# Fitting an antibody to a Selenomonadales cytotoxin

How can a binder cover a surface that mixes charged and hydrophobic side chains? This largely helical site on a cytotoxin from Selenomonadales sets lysine, arginine and acidic residues beside valine, leucine and isoleucine. Burying nonpolar groups is generally favorable, while taking charges out of water has a cost.

Target sequence: MPKISRSDKFIKELRKLVGKGVLTIEQVEKFLRLIEENPRHPSLRIKKIQGTADIFEASVNMSVRVSFQYIKPDTVYLRNIGEHDMTLKRP

Starting antibody Fv: VH: QVQLVESGGVVVQPGGSLRLSCAASGFTFSSYIMHWVRQAPGKGLEWVSLITRNGSYKHYSDSVKGRFTISRDNSKNSLYLQMNSLRTEDTALYYCAKDTVLDPTGIPGLAWGQGTLVTVSS VL: QSVLTQPPSASGTPGQRVTISCSGSSAKIRLNGVNWYQHLPGTAPKLLIYSANQRASGVPDRFSGSKSGTSASLAISGLQSEDEADYYCAAPFDLLVDVFGGGTKLTVL

Predicted starting complex, target first:
């Protein structure tokens, strides 16, 4: 199972989104469990971000996305979190 | 100019209940995450609970989960903490705090009130 | 109870420089996000330093913060008698909450 690491930007933006009421911590915890245990779950909608070599996007809920990288040997690095258009602009 | 005034702290017996209030002024209360933080006598600060600006999400420390309920009334600029099944270890000065992460500057941190003292004692 | 470790006390004489450390053993602690609060008993805690090394508005430049390795530090240069207070570090822990250090009681001799 992968180790999950988080950027400081990810933590700051997550707190803002929770504060706005567009995201709950329970939704993030479910997302983290899926990434660890069932990364092929259809709700994640994992896809590569165009224009990047190794940055991917996954869905947390209907409007919120996470950008991430796989880091050898066993780490998923969560880079940014935001409402859909913002993660595409600043992966 | 942020002002947060806590009230309702009294002496109660173990197993009792108590509701704390916090009156907010000097900012748009409904736009901010609010927190409760406590300090037991001779101890450090302990985060207790938060509530999102519209009240849709609430979070609690493990030490109070299931016993305490945070709430807010944005029309009254007020934050509340309902404390049930009180224990002697809940004795503390309770602070209301504004989370500054949603300030226009984005400076992370807390802006605090003066605190209200809760004593849980036989 | 505290996941951030501070010395329980510190002291200095007027004009000296003192430092207060704040260290965390958990990988979940985000030391780049460390805040420092000054607490005079009977008053509200006051933010001094945010994001490890940024002074809050109105805080004198004799207060400074830094981070090295697994610890953060608050430094007070030109120590004054009014600096006698409790000092707390706080840092983001995992996702949503901050955790606090146990506090350091600073005595000005």
């Amino acid at each position: 199972m992968p180790k999950i690491s988080r950027s400081d930007k990810f933590i700051k933006e997550l707190r803002k989104l929770v504060g706005k009421g567009v995201l709950t911590i329970e939704q993030v915890e479910k997302f983290l469990r899926l990434i660890e245990e069932n990364p092929r779950h259809p709700s994640l909608r994992i896809k590569k971000i165009q224009g990047t070599a190794d940055i991917f996007e996954a869905s947390v809920n209907m409007s919120v996305r996470v950008s991430f990288q796989y880091i050898k040997p066993d780490t998923v690095y969560l880079r940014n979190i935001g409402e859909h258009d913002m993660t595409l602009k600043r992966p | 100019q942020v002002q947060l005034v806590e009230s309702g702290g009294v002496v109660v017996q173990p197993g009792g209940s108590l509701r704390l209030s916090c009156a907010a002024s000097g900012f748009t209360f409904s736009s901010y995450i609010m927190h409760w933080v406590r300090q037991a006598p001779g101890k450090g600060l302990e985060w207790v609970s938060l509530i999102t600006r519209n009240g849709s999400y609430k979070h609690y420390s493990d030490s109070v989960k299931g016993r305490f309920t945070i709430s807010r009334d944005n029309s009254k600029n007020s934050l509340y903490l309902q404390m049930n099944s009180l224990r002697t270890e809940d004795t503390a000065l309770y602070y209301c705090a504004k989370d500054t992460v949603l300030d226009p500057t984005g400076i992370p941190g807390l802006a605090w009130g003066q605190g209200t003292l809760v004593t849980v004692s036989s | 109870q505290s996941v951030l470790t501070q010395p329980p006390s510190a002291s200095g004489t007027p004009g000296q420089r003192v430092t207060i450390s704040c260290s965390g053993s958990s990988a979940k602690i985000r030391l780049n996000g460390v805040n420092w609060y000054q607490h005079l008993p009977g008053t509200a805690p006051k933010l001094l330093i945010y994001s490890a090394n940024q002074r809050a508005s109105g805080v004198p430049d004799r207060f400074s913060g830094s981070k090295s390795g697994t610890s953060a530090s608050l430094a007070i240069s030109g120590l004054q008698s009014e600096d006698e207070a409790d000092y707390y570090c706080a840092a983001p822990f995992d996702l949503l909450v901050d955790v606090f250090g146990g506090g350091t009681k600073l005595t000005v001799l």

All structures and binding effects here are computed, not measured. Binder residues are marked HC (heavy chain) or LC (light chain), and unmarked residues are the target's. Numbering is sequential along each chain.

## Design 1

Problem: LC Leu95 touches Arg6, Leu14 and Ile25, and its backbone hydrogen-bonds to Arg15. What does LC p.Leu95Met do?

Solution: The substitution is predicted to be neutral, so the starting design stays. Methionine trades Arg6 for Val28 and keeps the other contacts, suggesting that either hydrophobic side chain fits.

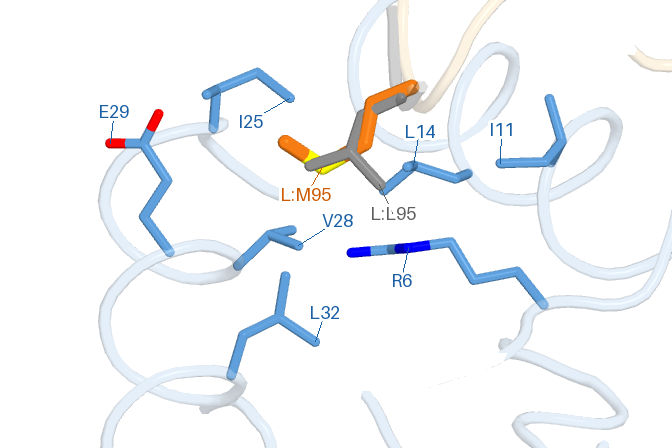
LC p.Leu95Met near Arg6, Leu14, Ile25 and Val28, with the old side chain gray, the new one orange and target residues blue. Dashes in these pictures mark polar contacts in a single prediction; only those that persist from model to model count as bonds in the text.

## Design 2

Problem: HC Tyr57 rests against Ile25 and Glu26, while LC Asp94 grazes Ile11. How does HC p.Tyr57Arg / LC p.Asp94Gly fare?

Solution: The pair is predicted to weaken binding and is dropped. No reliable pose emerges. Losing the aromatic ring or loosening the LC loop could be responsible.

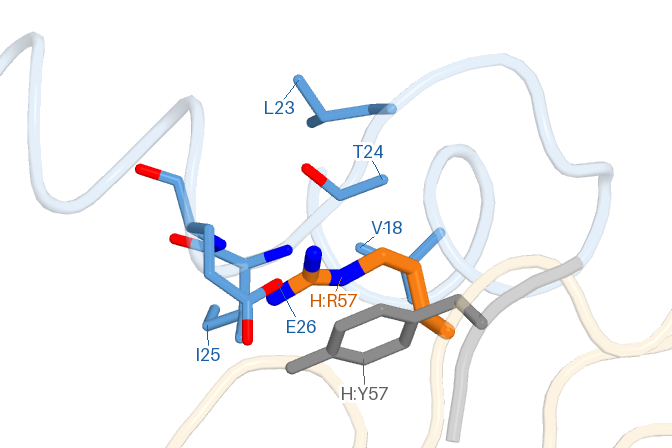
HC p.Tyr57Arg laid onto the earlier design's pose, near Val18, Ile25 and Glu26.

## Design 3

Problem: HC Tyr57 touches Ile25 and Glu26, and LC Leu96 meets Arg15, Val18 and Ile25. What follows from HC p.Tyr57Phe / LC p.Leu96Asp?

Solution: This design is less likely to bind, by the model, and is set aside. Its pose is uncertain. A carboxylate beside hydrophobic residues may be costly, but the missing tyrosine hydroxyl could also matter.

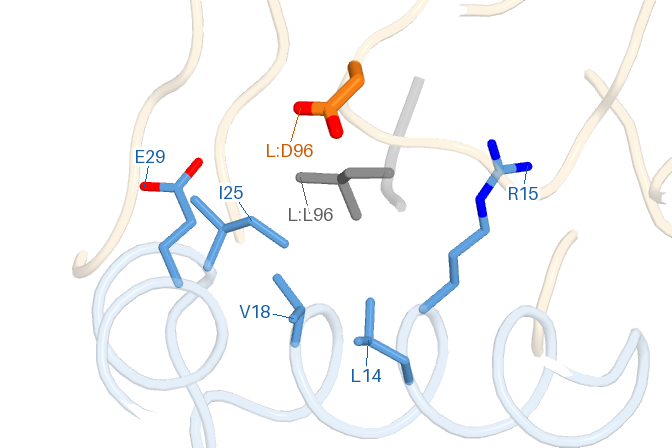
LC p.Leu96Asp laid onto the earlier design's pose, near Arg15, Val18 and Ile25.

## Design 4

Problem: HC Thr52, in CDR-H2, lies against Val18. What is the effect of HC p.Thr52Ile?

Solution: It is predicted to strengthen binding and is carried forward. Isoleucine covers both Val18 and Gly19, and LC Leu95 reaches Val28. A larger aliphatic side chain probably suits this nonpolar patch.

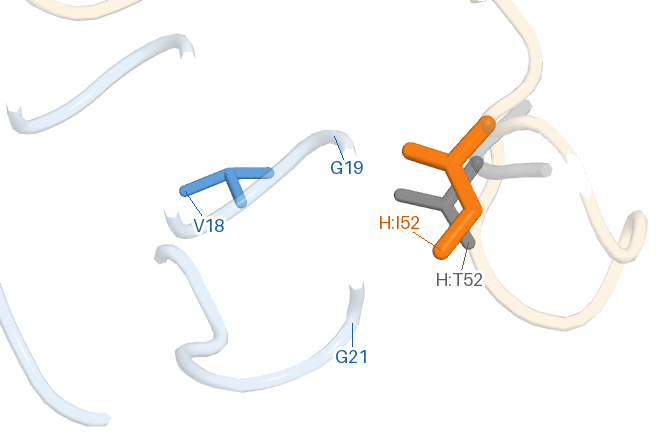
HC p.Thr52Ile beside Val18, Gly19 and Gly21.

## Design 5

Problem: LC Gly33, in CDR-L1, has no consistent target contact. What happens with LC p.Gly33Leu?

Solution: Predicted to be beneficial, it joins the best design so far. Leucine lies against Asp8 and Lys12, plausibly filling unused space. Arg15 gains contact with LC Pro92 and a hydrogen bond to the LC Leu96 backbone, while LC Leu95 leaves Val28.

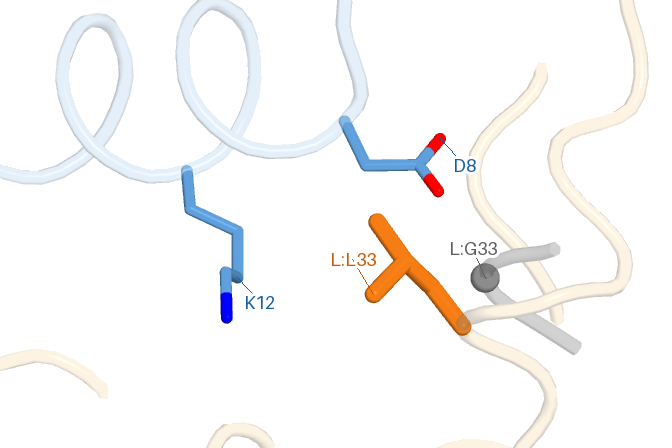
LC p.Gly33Leu beside Asp8 and Lys12.

## Design 6

Problem: LC Asp98, in CDR-L3, forms a salt bridge with Arg15. How does LC p.Asp98Gly compare with the best design so far?

Solution: It is predicted to be deleterious and is not kept. That bridge disappears, as does one between LC Arg30 and Asp8. HC Asp99 pairs with Arg15 instead, apparently without making up the loss.

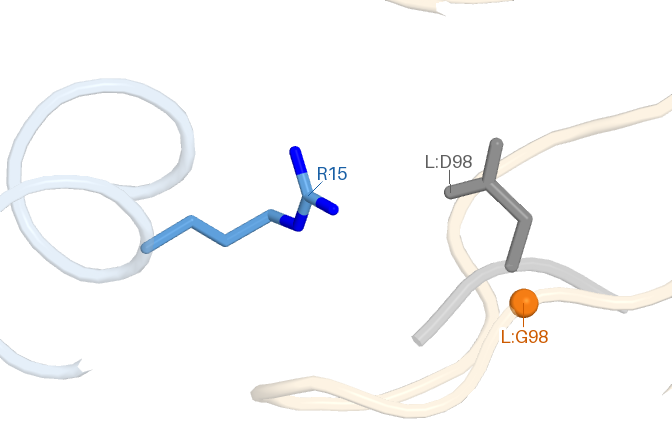
LC p.Asp98Gly beside Arg15.

## Design 7

Problem: LC Phe93, in CDR-L3, makes no lasting contact with the target. What does LC p.Phe93Asp do?

Solution: Binding is predicted to weaken, so phenylalanine stays. Aspartate makes no lasting contact either, so direct contacts do not explain the result. The loop may shift, since LC Pro92, LC Asp94 and LC Leu95 lose interactions while the HC gains some.

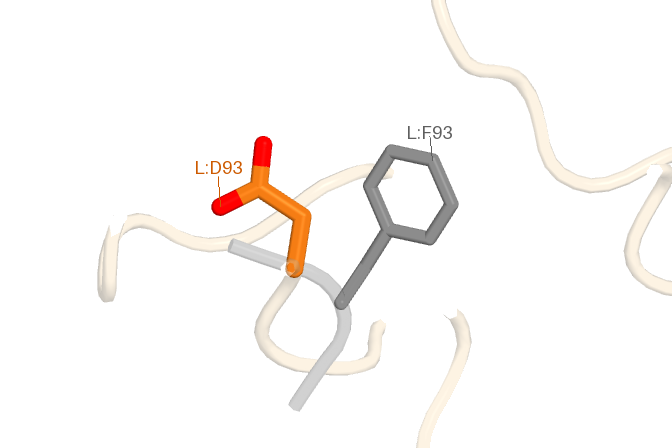
LC p.Phe93Asp, with no target residue close enough to draw.

## Design 8

Problem: HC Leu102, in CDR-H3, spans Lys16, Gly19 and Lys20. How does HC p.Leu102Tyr fare?

Solution: By the model, this design is less likely to bind, and leucine is retained. Tyrosine touches only Gly19. Its rigid ring probably fits less well along the lysines' hydrocarbon stems.

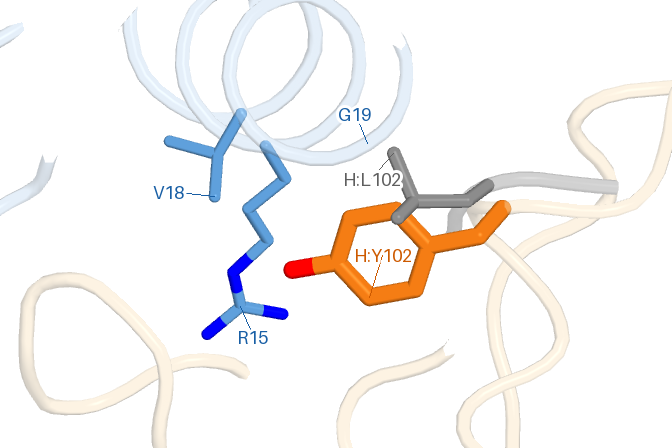
HC p.Leu102Tyr near Arg15, Val18 and Gly19, with the old binder laid onto the new pose.

## Design 9

Problem: LC Leu96 contacts Val18 and Ile25, and its backbone hydrogen-bonds to Arg15. What comes of LC p.Leu96Phe?

Solution: The substitution is predicted to weaken binding and is discarded. Phenylalanine keeps those interactions and leans on Arg15, but LC Leu95 loses Ile25. The ring may crowd its neighbor.

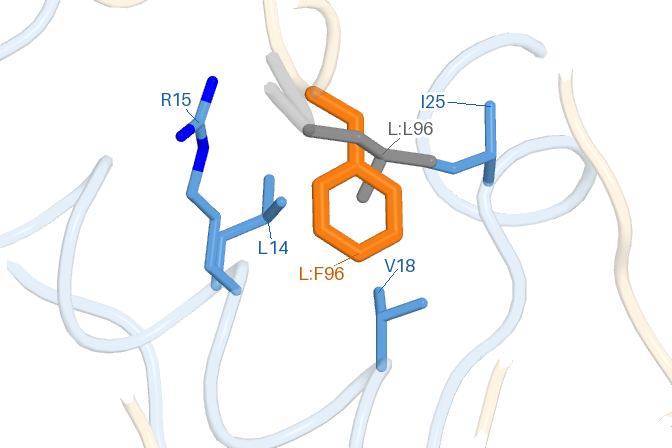
LC p.Leu96Phe among Leu14, Arg15, Val18 and Ile25.

## Design 10

Problem: LC Leu33 sits against Asp8 and Lys12. What is the effect of LC p.Leu33Tyr?

Solution: It is predicted to be deleterious, so leucine remains. Tyrosine touches the same residues, but the hydrogen bond between the LC Leu96 backbone and Arg15 is lost. Extra bulk may disturb the adjacent loop.

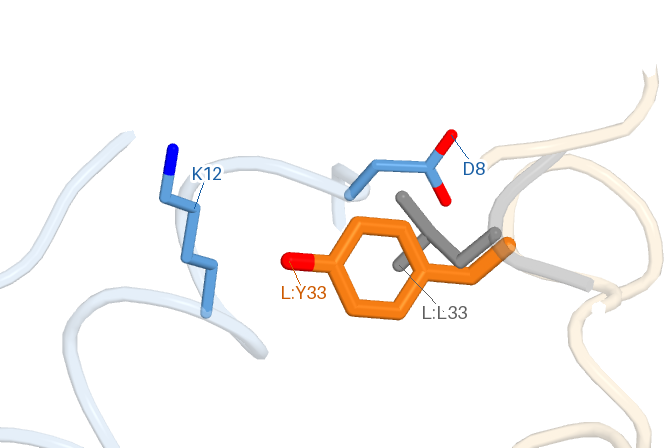
LC p.Leu33Tyr beside Asp8 and Lys12.

## Design 11

Problem: HC Leu102 covers Lys16, Gly19 and Lys20. What happens with HC p.Leu102Gly?

Solution: Weaker binding is predicted, and the best design so far stands. Glycine has no stable target contact. HC Arg53 adds interactions with Gly19, which apparently cannot replace the leucine's packing.

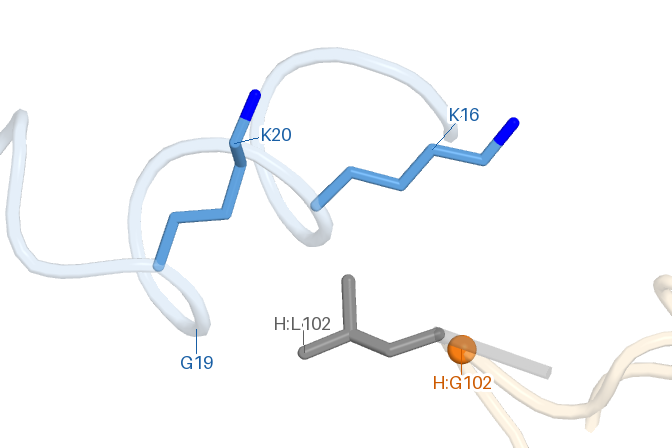
HC p.Leu102Gly near Lys16, Gly19 and Lys20.

## Design 12

Problem: LC Leu96 meets Val18 and Ile25 and hydrogen-bonds through its backbone to Arg15. How does LC p.Leu96Gly fare?

Solution: The model makes this design less likely to bind, and it is dropped. Glycine only brushes Ile11 and Arg15. HC Tyr57 gains contacts, but HC Ile52, HC Arg53 and HC Leu102 lose some. Leucine probably supplies the size and hydrophobicity that seat this loop.

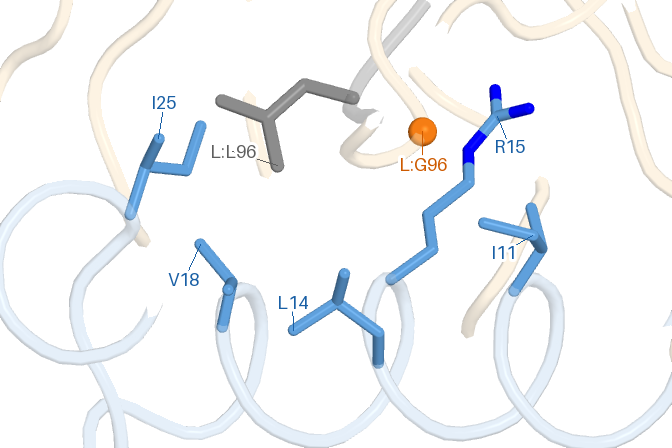
LC p.Leu96Gly near Ile11, Arg15, Val18 and Ile25.

## Design 13

Problem: LC Pro92 touches Ile11 and Arg15, and LC Asp98 pairs with the charge of Arg15. What follows from LC p.Pro92Leu / LC p.Asp98Tyr?

Solution: The pair is predicted to be strongly deleterious and is rejected. The binder cannot be placed with confidence. Removing proline's constraint and the salt bridge may dismantle the site around Arg15, though their shares are unknown.

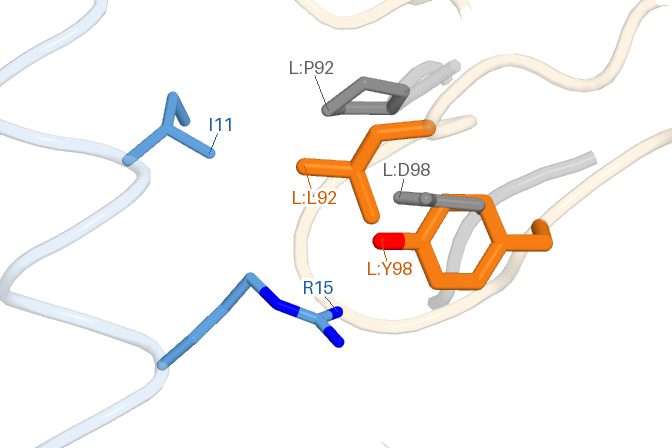
LC p.Pro92Leu / LC p.Asp98Tyr near Ile11 and Arg15.

## Design 14

Problem: HC Ile52 contacts Val18 and Gly19, while HC Tyr57 contacts Val18 and Ile25. What does HC p.Ile52Phe / HC p.Tyr57Phe do?

Solution: Binding is predicted to weaken greatly, and neither substitution is kept. There is no dependable pose to explain why. Crowding by the new ring and loss of the hydroxyl are both possible causes.

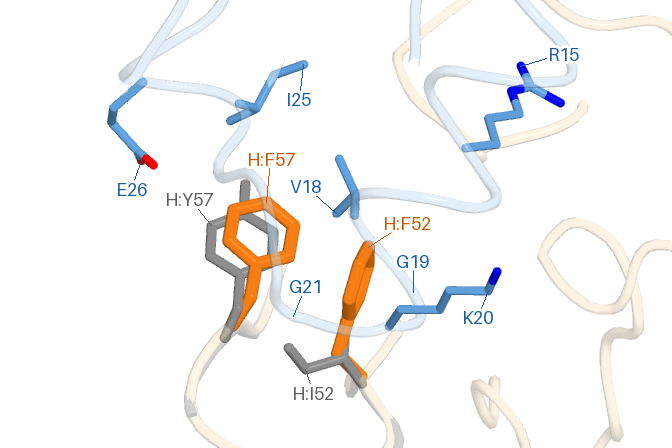
HC p.Ile52Phe / HC p.Tyr57Phe laid onto the earlier design's pose, near Val18, Gly19, Ile25 and Glu26.

## Design 15

Problem: HC Ile33, in CDR-H1, touches Gly19. HC Arg53, in CDR-H2, lies against Lys20 and hydrogen-bonds to its backbone. What comes of HC p.Ile33Gln / HC p.Arg53Tyr?

Solution: The pair is predicted to strengthen binding greatly and is kept. Glutamine grazes Gly19, and the new tyrosine rests on Lys20. HC Tyr57 trades packing against Ile25 for contact with Thr24 and hydrogen bonds to Glu26 and the Ile25 backbone, while HC Ile52 leaves Val18. Removing a positive charge beside Lys20 may help, but neither substitution is tested alone.

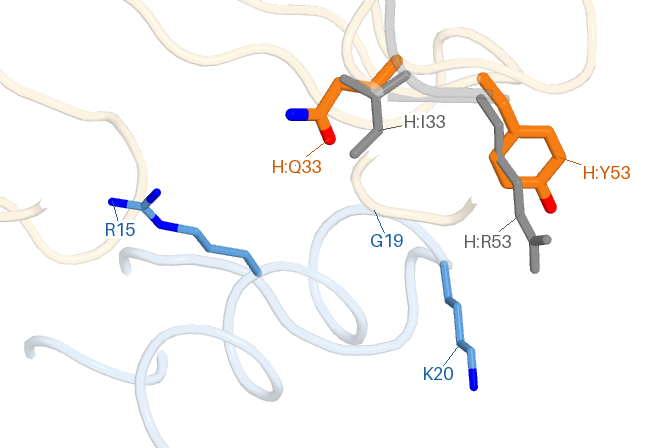
HC p.Ile33Gln / HC p.Arg53Tyr near Arg15, Gly19 and Lys20.

## What this target wants

Design 15 is the best overall and, by the model, far more likely to bind than the start. It carries HC p.Ile33Gln / HC p.Thr52Ile / HC p.Arg53Tyr / LC p.Gly33Leu, and its interface is confidently predicted.

Final sequence: VH: QVQLVESGGVVVQPGGSLRLSCAASGFTFSSYQMHWVRQAPGKGLEWVSLIIYNGSYKHYSDSVKGRFTISRDNSKNSLYLQMNSLRTEDTALYYCAKDTVLDPTGIPGLAWGQGTLVTVSS VL: QSVLTQPPSASGTPGQRVTISCSGSSAKIRLNLVNWYQHLPGTAPKLLIYSANQRASGVPDRFSGSKSGTSASLAISGLQSEDEADYYCAAPFDLLVDVFGGGTKLTVL

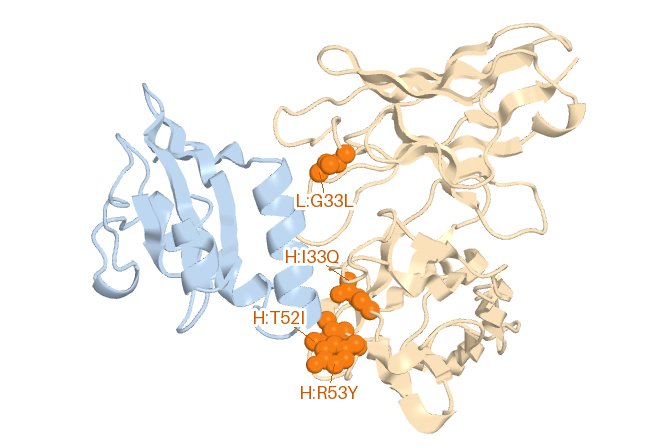
The final complex, with the target pale blue, the binder pale orange and side chains that differ from the start as orange spheres.

The predictions favor surrounding Arg15 with CDR-L3 backbone hydrogen bonds and the carboxylate of LC Asp98. They also favor medium-sized aliphatic side chains: LC Leu96 on Val18 and Ile25, leucine or methionine at LC 95, LC Leu33 on Asp8 and Lys12, HC Ile52 on Gly19, and HC Leu102 across Lys16 and Lys20. HC Gln33 and HC Tyr53 are favored as a pair. HC Tyr57 hydrogen-bonds to Glu26, and LC Arg30 and LC Asn32 engage Asp8, though no design isolates their contributions.

The predictions disfavor glycine at LC 96, LC 98 and HC 102, aspartate at LC 93, and the aromatic replacements tried for leucine at LC 33, LC 96 and HC 102. They also argue against the paired substitutions that replace HC Tyr57 or LC Pro92.